User: How does a small binder cover a surface of β-strands where aromatic side chains, which favor burial, lie among acidic and polar ones that need water or a partner? My target is an exported protein from Halobacteriovorax, possibly just one domain of it, and the design is a 65-residue minibinder.

Target sequence: MKTLIAFLLMSSSFAGLTGKWSAGGFFDYNNRSGECKEIFMQIKQTDKKLYILDGGYICSDIQASYPPSSFNIVDGALYYFGEKVGEVTENEINLNYENGVYGLSLKKIGTELIYKESWDDGEDYLLIEGKLNLLL

Starting binder: MKLKYDKKTKILTLYDDNGKVVSQSVVKYSGNVPKFDIKPPKSGIYRFKTDDGKEYAVILIAPKQ

The predicted pose of the binder on its target:
């Protein structure tokens, strides 16, 4: 009898939301809605830092591109240039900029990342949603 | 302010109301997703048209000073 150690434990060195995440999704933009062909985000999370290394989406005529960004983590709070901009756990990131006008919510459930990004300034409303799959 | 994309050069440019360049970025691709880094003076949703008449919307976040 061969004992297979087939623990398919794909251990990432730092748990949390680290990974390359991608899938299709949906958007709402003012009085229009549609599908996103791709929503993509690459995250590296350590106990002290959160990095958004890459990201973007194509949602018909709506596009985004995330420049590389980093945040300090202090007791589950996210800081950007000394200002608290959100919270992080091993399973969740919430960012809020522009006094609540811009929000980003990422929730990891198993190998899926529930993605929600919003902009609401009273004139324009944009919502991007998706269930992203872990790549690699 | 106006945001314009040149498909030939693959450069995305943000202009002020006088036509001066405020920020510029080469558009690169990660798979099918275009990647760029425009630094607007104010965060917001910006719109631009390409040569084929398609209009696009993007969220641009102003850099922290």
């Amino acid at each position: 009898m061969k004992t297979l150690i087939a623990f398919l434990l794909m251990s990432s060195s730092f748990a949390g939301l680290t990974g390359k995440w991608s899938a299709g999704g949906f958007f709402d933009y003012n009085n229009r809605s549609g599908e996103c062909k791709e929503i993509f985000m690459q995250i590296k999370q350590t106990d002290k830092k959160l990095y958004i290394l890459d990201g973007g989406y194509i949602c018909s005529d709506i596009q985004a591109s995330y420049p590389p960004s980093s945040f300090n983590i202090v007791d589950g709070a996210l800081y950007y240039f000394g200002e608290k901009v959100g919270e992080v756990t091993e399973n969740e990131i919430n960012l809020n900029y522009e006094n609540g006008v811009y929000g980003l919510s990422l929730k990891k459930i198993g190998t899926e990342l529930i993605y929600k990004e919003s902009w609401d300034d009273g004139e324009d409303y944009l919502l991007i949603e998706g269930k992203l799959n872990l790549l690699l | 302010m106006k945001l314009k994309y040149d498909k030939k050069t693959k450069i995305l440019t943000l202009y002020d109301d006088n036509g001066k360049v405020v920020s510029q970025s080469v558009v690169k691709y990660s798979g099918n997703v275009p990647k760029f880094d425009i630094k607007p003076p104010k965060s917001g949703i910006y719109r631009f048209k390409t040569d084929d008449g398609k209009e696009y919307a993007v969220i641009l976040i102003a850099p922290k000073q």

Model: It has to combine nonpolar packing with hydrogen bonds. In the starting model, binder A57 pairs its backbone with target D61 and Q63, while binder I45 and I59 rest against target W119 and its neighbors. Binder K35, R47 and K64 form salt bridges with target D54, D124 and E83, respectively. Every structure and outcome here is a computed prediction, with no binding measurements behind it.

User: Call the best design so far the baseline, and make each candidate from it. What would you expect E55->M to do to binding strength, if anything?

Model: Probably nothing, as the candidate ranks about level with the start. Binder position 55 lies in the strand that pairs with the target, yet glutamate and methionine both only graze target D61. Elsewhere, binder V33 loses contact with target Y57, and binder V58 with target Q63, at no evident cost.

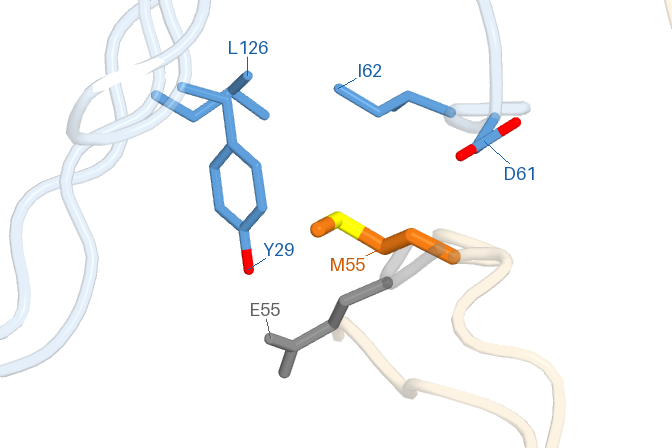
E55->M near target Y29, D61, I62 and L126, with the old binder laid onto the new pose, the old side chain gray, the new one orange and target residues blue. Dashes in these pictures mark polar contacts in a single prediction; some don't hold up in repeat predictions, and the text doesn't count them.

User: What's the effect of R47->K on binding?

Model: Neutral, by prediction. From its binder strand, arginine hydrogen-bonds to target Y29 and forms a salt bridge with target D124. Lysine keeps the charge and the hydrogen bond but loses the bridge, which suggests that this ion pair adds little.

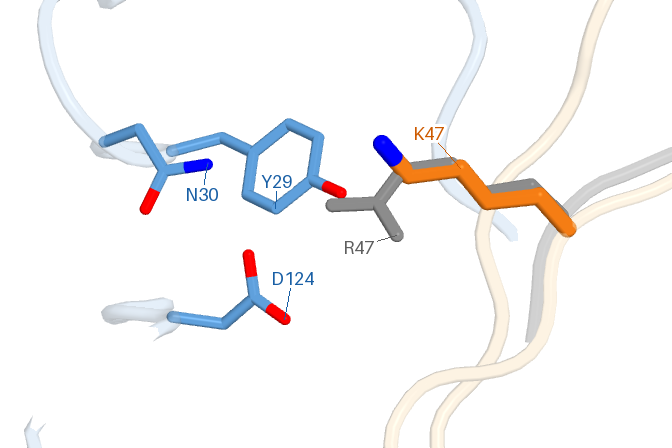
R47->K beside target Y29, N30 and D124.

User: Is the Y56->H candidate worse at binding than the baseline?

Model: No, they're predicted to be comparable. The tyrosine, in the binder's pairing strand, lies against target D61 and Q63. The smaller, more polar histidine trades that packing for a hydrogen bond to Q63, apparently an even exchange.

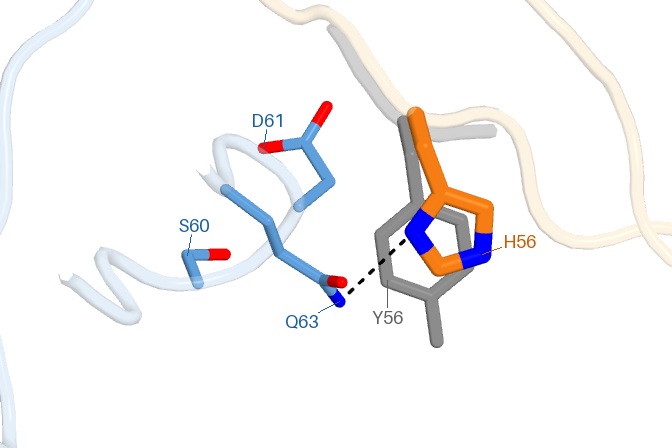
Y56->H with target S60, D61 and Q63.

User: What do you expect from D37->E?

Model: Probably no change in binding. The aspartate in this binder loop just brushes target P67, and glutamate, one carbon longer, settles against it. Binder K64 also picks up target Y97, but the added contacts bring no clear advantage.

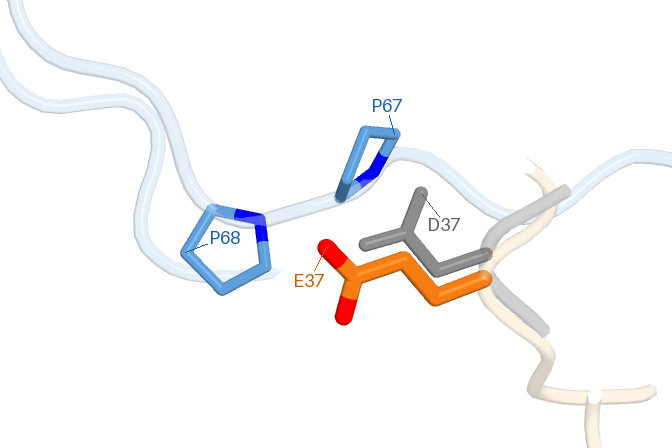
D37->E next to target P67 and P68.

User: How would you sum up the effect of V58->L?

Model: Neutral in the model. Valine and leucine both lean on target Q63 from the binder's pairing strand, so the extra carbon finds no new partner.

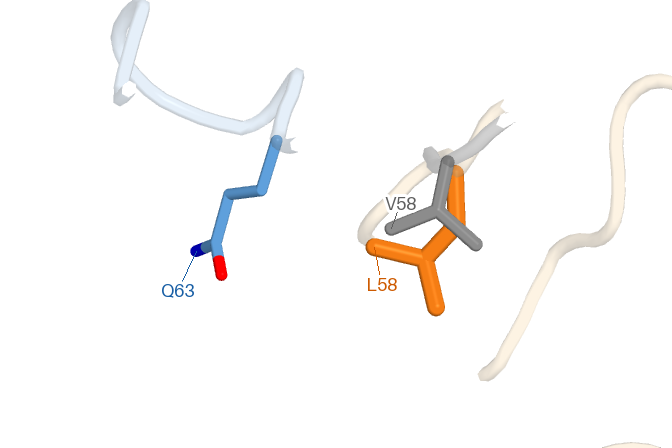
V58->L alongside target Q63.

User: Does the G44->W candidate bind less well than the baseline?

Model: Yes, it's predicted to be worse. Binder G44 sits at the start of a strand, in marginal contact with target W119. The candidate cannot be placed reliably on the target, so the tryptophan's contacts are unknown. A large ring may not fit here, or the backbone may need a shape that glycine adopts more easily. The glycine stays.

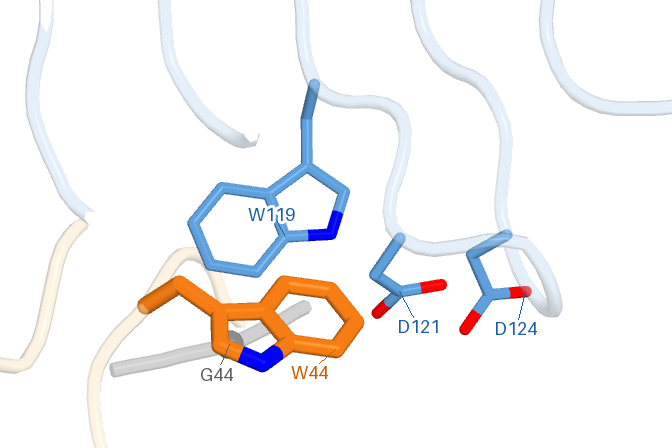
G44->W laid onto the earlier design's pose, with target W119, D121 and D124.

User: What, if anything, should I45->L do to binding strength?

Model: Probably nothing. At this binder strand position, both isomers touch target Y29, W119 and D124, so the patch seems to accept either branching pattern. Binder K35 loses its hydrogen bond to the backbone of target G55, without an apparent penalty.

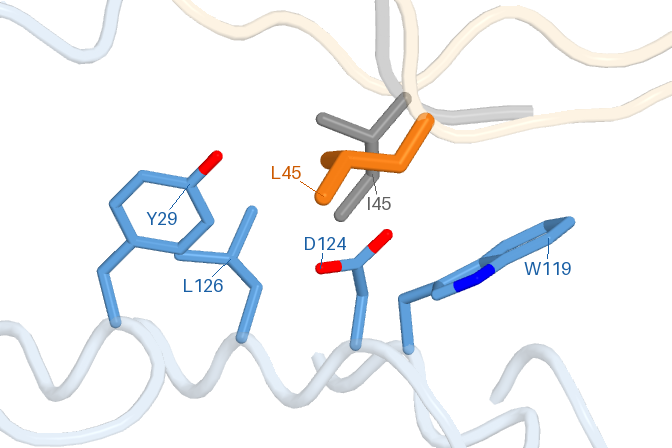
I45->L among target Y29, W119, D124 and L126.

User: What's the verdict on P34->L?

Model: Neutral, as computed. The proline, in another binder strand at the interface, meets target I58 and Q63. Leucine retains only Q63, while binder K64 gains contact with target Y97. Proline's rigid ring does not appear essential here.

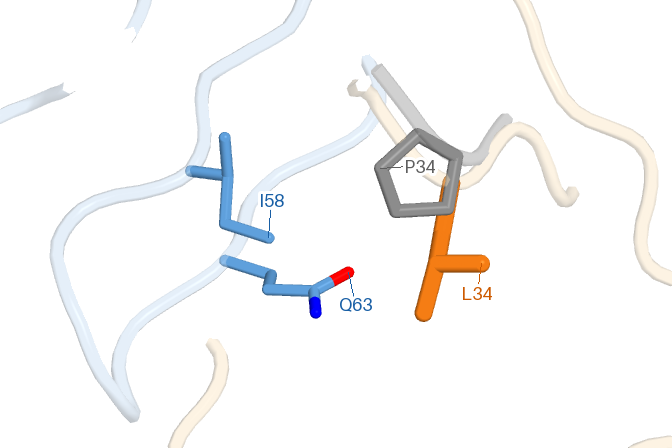
P34->L near target I58 and Q63.

User: Is R47->S worse for binding than the baseline?

Model: No, the predictions are comparable. Serine gives up arginine's hydrogen bond to target Y29 and its bridge to target D124, and finds no lasting partner. Binder V58 gains target A64, while binder P34 loses target I58. Together with the lysine result, this suggests that the polar bonds at binder position 47 barely repay the cost of displacing water.

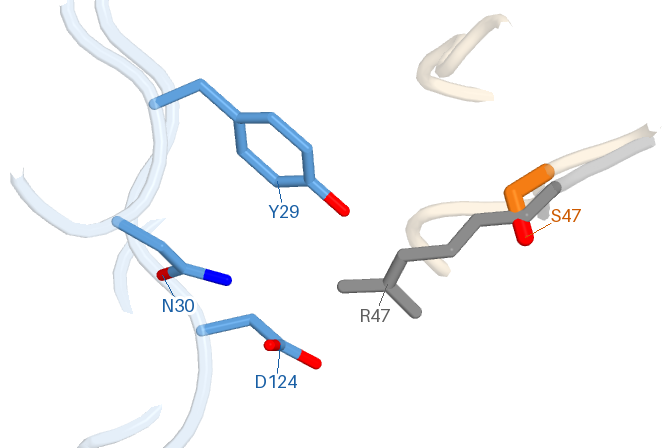
R47->S with target Y29, N30 and D124.

User: What would you expect I59->V to do?

Model: Probably little to binding. From the binder's pairing strand, isoleucine reaches a hydrophobic patch made of target Y102, W119 and L126. The shorter valine only skims target Y57, Q63 and L126. The contacts don't explain why that loss is tolerated.

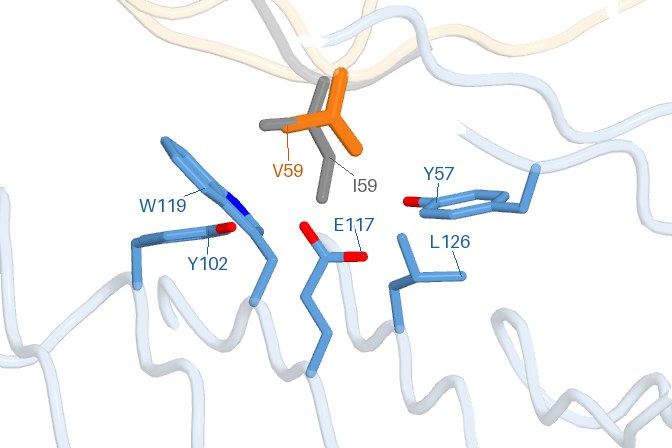
I59->V facing target Y57, Y102, W119 and L126.

User: And the effect of I59->L?

Model: Positive, by prediction. Leucine touches target Y102, W119 and L126 just as isoleucine does, and binder I61 now reaches W119 too. Leucine and isoleucine are the same size, and valine ranks with isoleucine, so shape is the likelier cause: branching farther from the backbone may fit this patch better. I59->L joins the baseline.

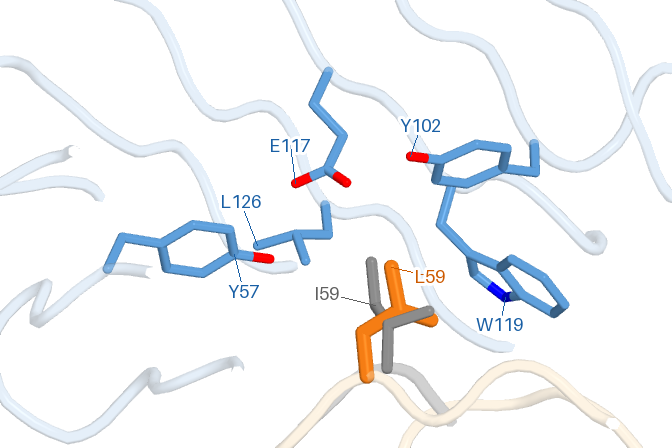
I59->L facing target Y57, Y102, W119 and L126.

User: Is the K35->L candidate worse at binding than this new baseline?

Model: No, they're modelled as comparable. From its binder strand, lysine forms a salt bridge with target D54 and hydrogen-bonds to target S65 and the G55 backbone. Leucine simply rests against D54 and G55. Meanwhile, binder S30 meets target F40, and binder N32 hydrogen-bonds to target K37 and, through backbone, to target E38. Those gains may offset the lost bonds, but the baseline keeps its lysine.

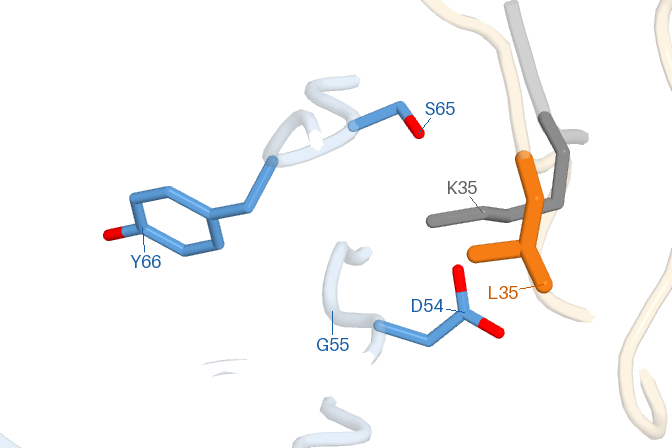
K35->L among target D54, G55, S65 and Y66.

User: Would you expect D37->N to alter binding strength?

Model: Probably not. Asparagine removes the charge from this binder loop position and, like aspartate, hardly reaches target P67. With glutamate also making no clear difference, neither charge nor a little extra length seems to matter here.

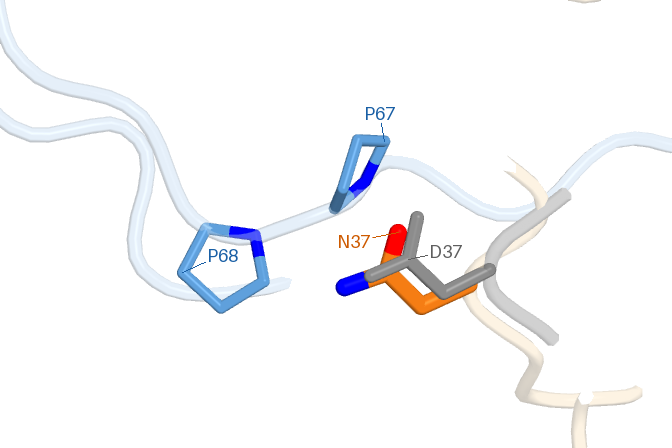
D37->N next to target P67 and P68.

User: Briefly, what's the effect of F36->H?

Model: Positive in the predictions. Phenylalanine in this binder loop lies against target A64 and S65, with a backbone hydrogen bond to S65. Histidine keeps both interactions with S65 and drops A64, so the contacts alone don't account for the gain. A smaller, polar ring may be more comfortable beside serine and nearby water. F36->H is carried forward with I59->L.

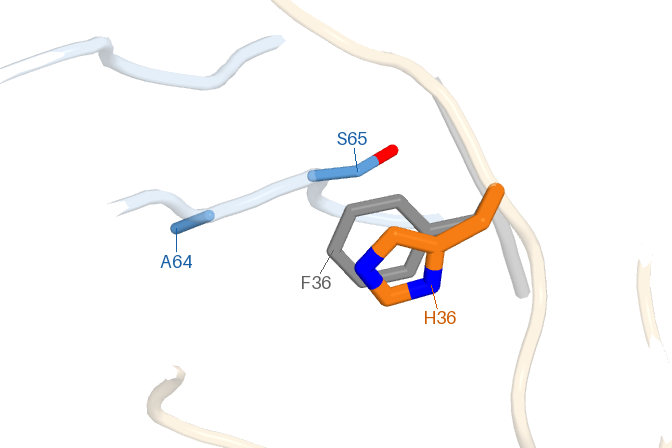
F36->H beside target A64 and S65.

User: Is the Y56->I candidate a worse binder than the baseline?

Model: No, it's predicted to be far better. Isoleucine keeps tyrosine's partners, target D61 and Q63. The new contacts appear elsewhere, with binder S30 and K35 against target F40, and binder N32 against target E38. One inference is that β-branched isoleucine, which favors strand geometry, steadies the pairing strand and helps seat the binder. That would fit the neutral result for histidine, which lacks such branching, although that comparison uses an earlier baseline. Y56->I is kept as well.

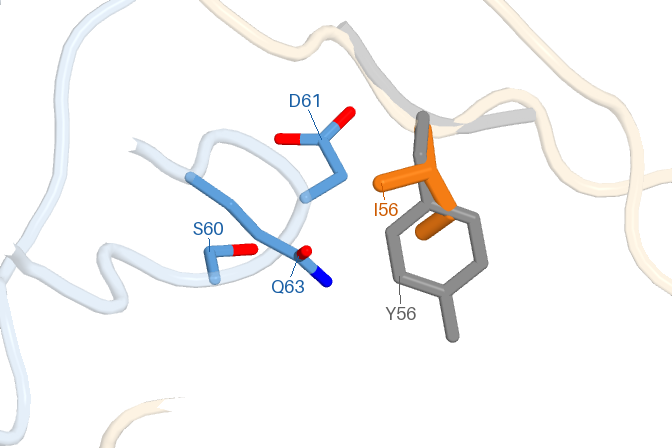
Y56->I with target S60, D61 and Q63.

User: What should I61->M do to the strength of binding?

Model: Probably nothing. Isoleucine in this binder loop touches target Y66 and Y102, and the longer, flexible methionine adds target Y97 and W119. However, binder L59 loses Y102, so the packing may be redistributed more than improved. Isoleucine stays.

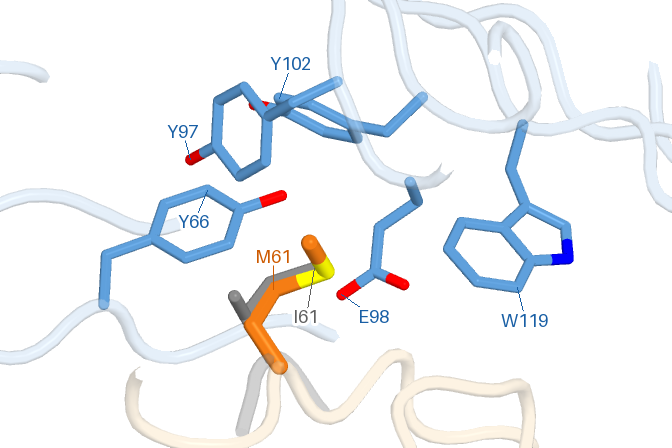
I61->M among target Y66, Y97, Y102 and W119.

User: What does T50->D do to binding?

Model: Negative, and by a large predicted margin. Neither threonine nor aspartate at this binder strand position holds any sustained contact with the target, so the interface offers no explanation. Aspartate is a poor strand former and is costly to bury, so it may disturb the binder's own fold. The substitution is dropped.

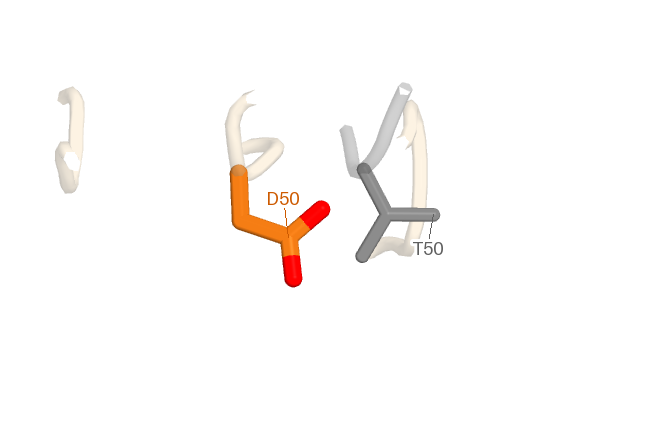
T50->D in the binder, with no target residue close enough to be drawn.

User: Which design ranks best overall?

Model: The one carrying F36->H/Y56->I/I59->L. It is predicted to bind far better than the start, and its interface is modelled with confidence.

Its sequence: MKLKYDKKTKILTLYDDNGKVVSQSVVKYSGNVPKHDIKPPKSGIYRFKTDDGKEIAVLLIAPKQ

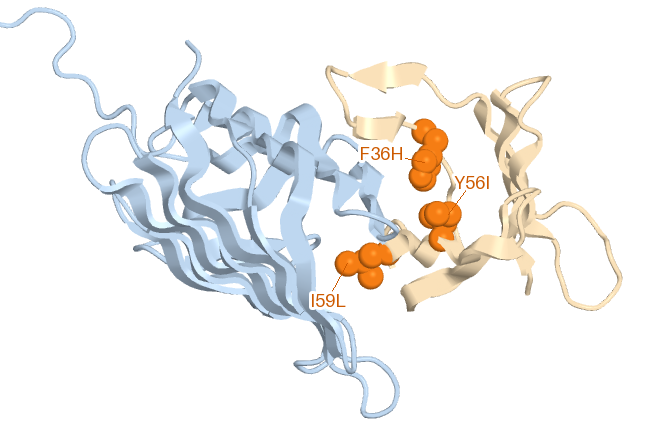
The whole final complex, with the target pale blue, the binder pale orange and the side chains of F36->H/Y56->I/I59->L as orange spheres.

User: So what does this target want from a binder?

Model: The predictions favor a paired strand flanked by well-fitted aliphatic side chains. Binder A57 makes backbone hydrogen bonds with target D61 and Q63, and binder L59 with Q63. Along that binder strand, isoleucine is preferred at 56 and leucine at 59, where it meets target Y102, W119 and L126. Binder I45 and I61 extend the nonpolar cover, and tolerate leucine and methionine, respectively.

A second binder stretch, from S30 to H36, lies across target E38, F40, I58 and S65. Binder V33 and P34 supply compact nonpolar packing, and histidine is favored over phenylalanine at binder position 36.

Individual salt bridges look less decisive, since binder K35 and R47 can each be replaced with little predicted change. Binder S43 hydrogen-bonds to target E98 and binder K64 pairs with target E83, but no candidate tests either. The predictions argue against tryptophan in place of binder G44, and most strongly against aspartate in place of binder T50, even though that position has no steady partner on the target.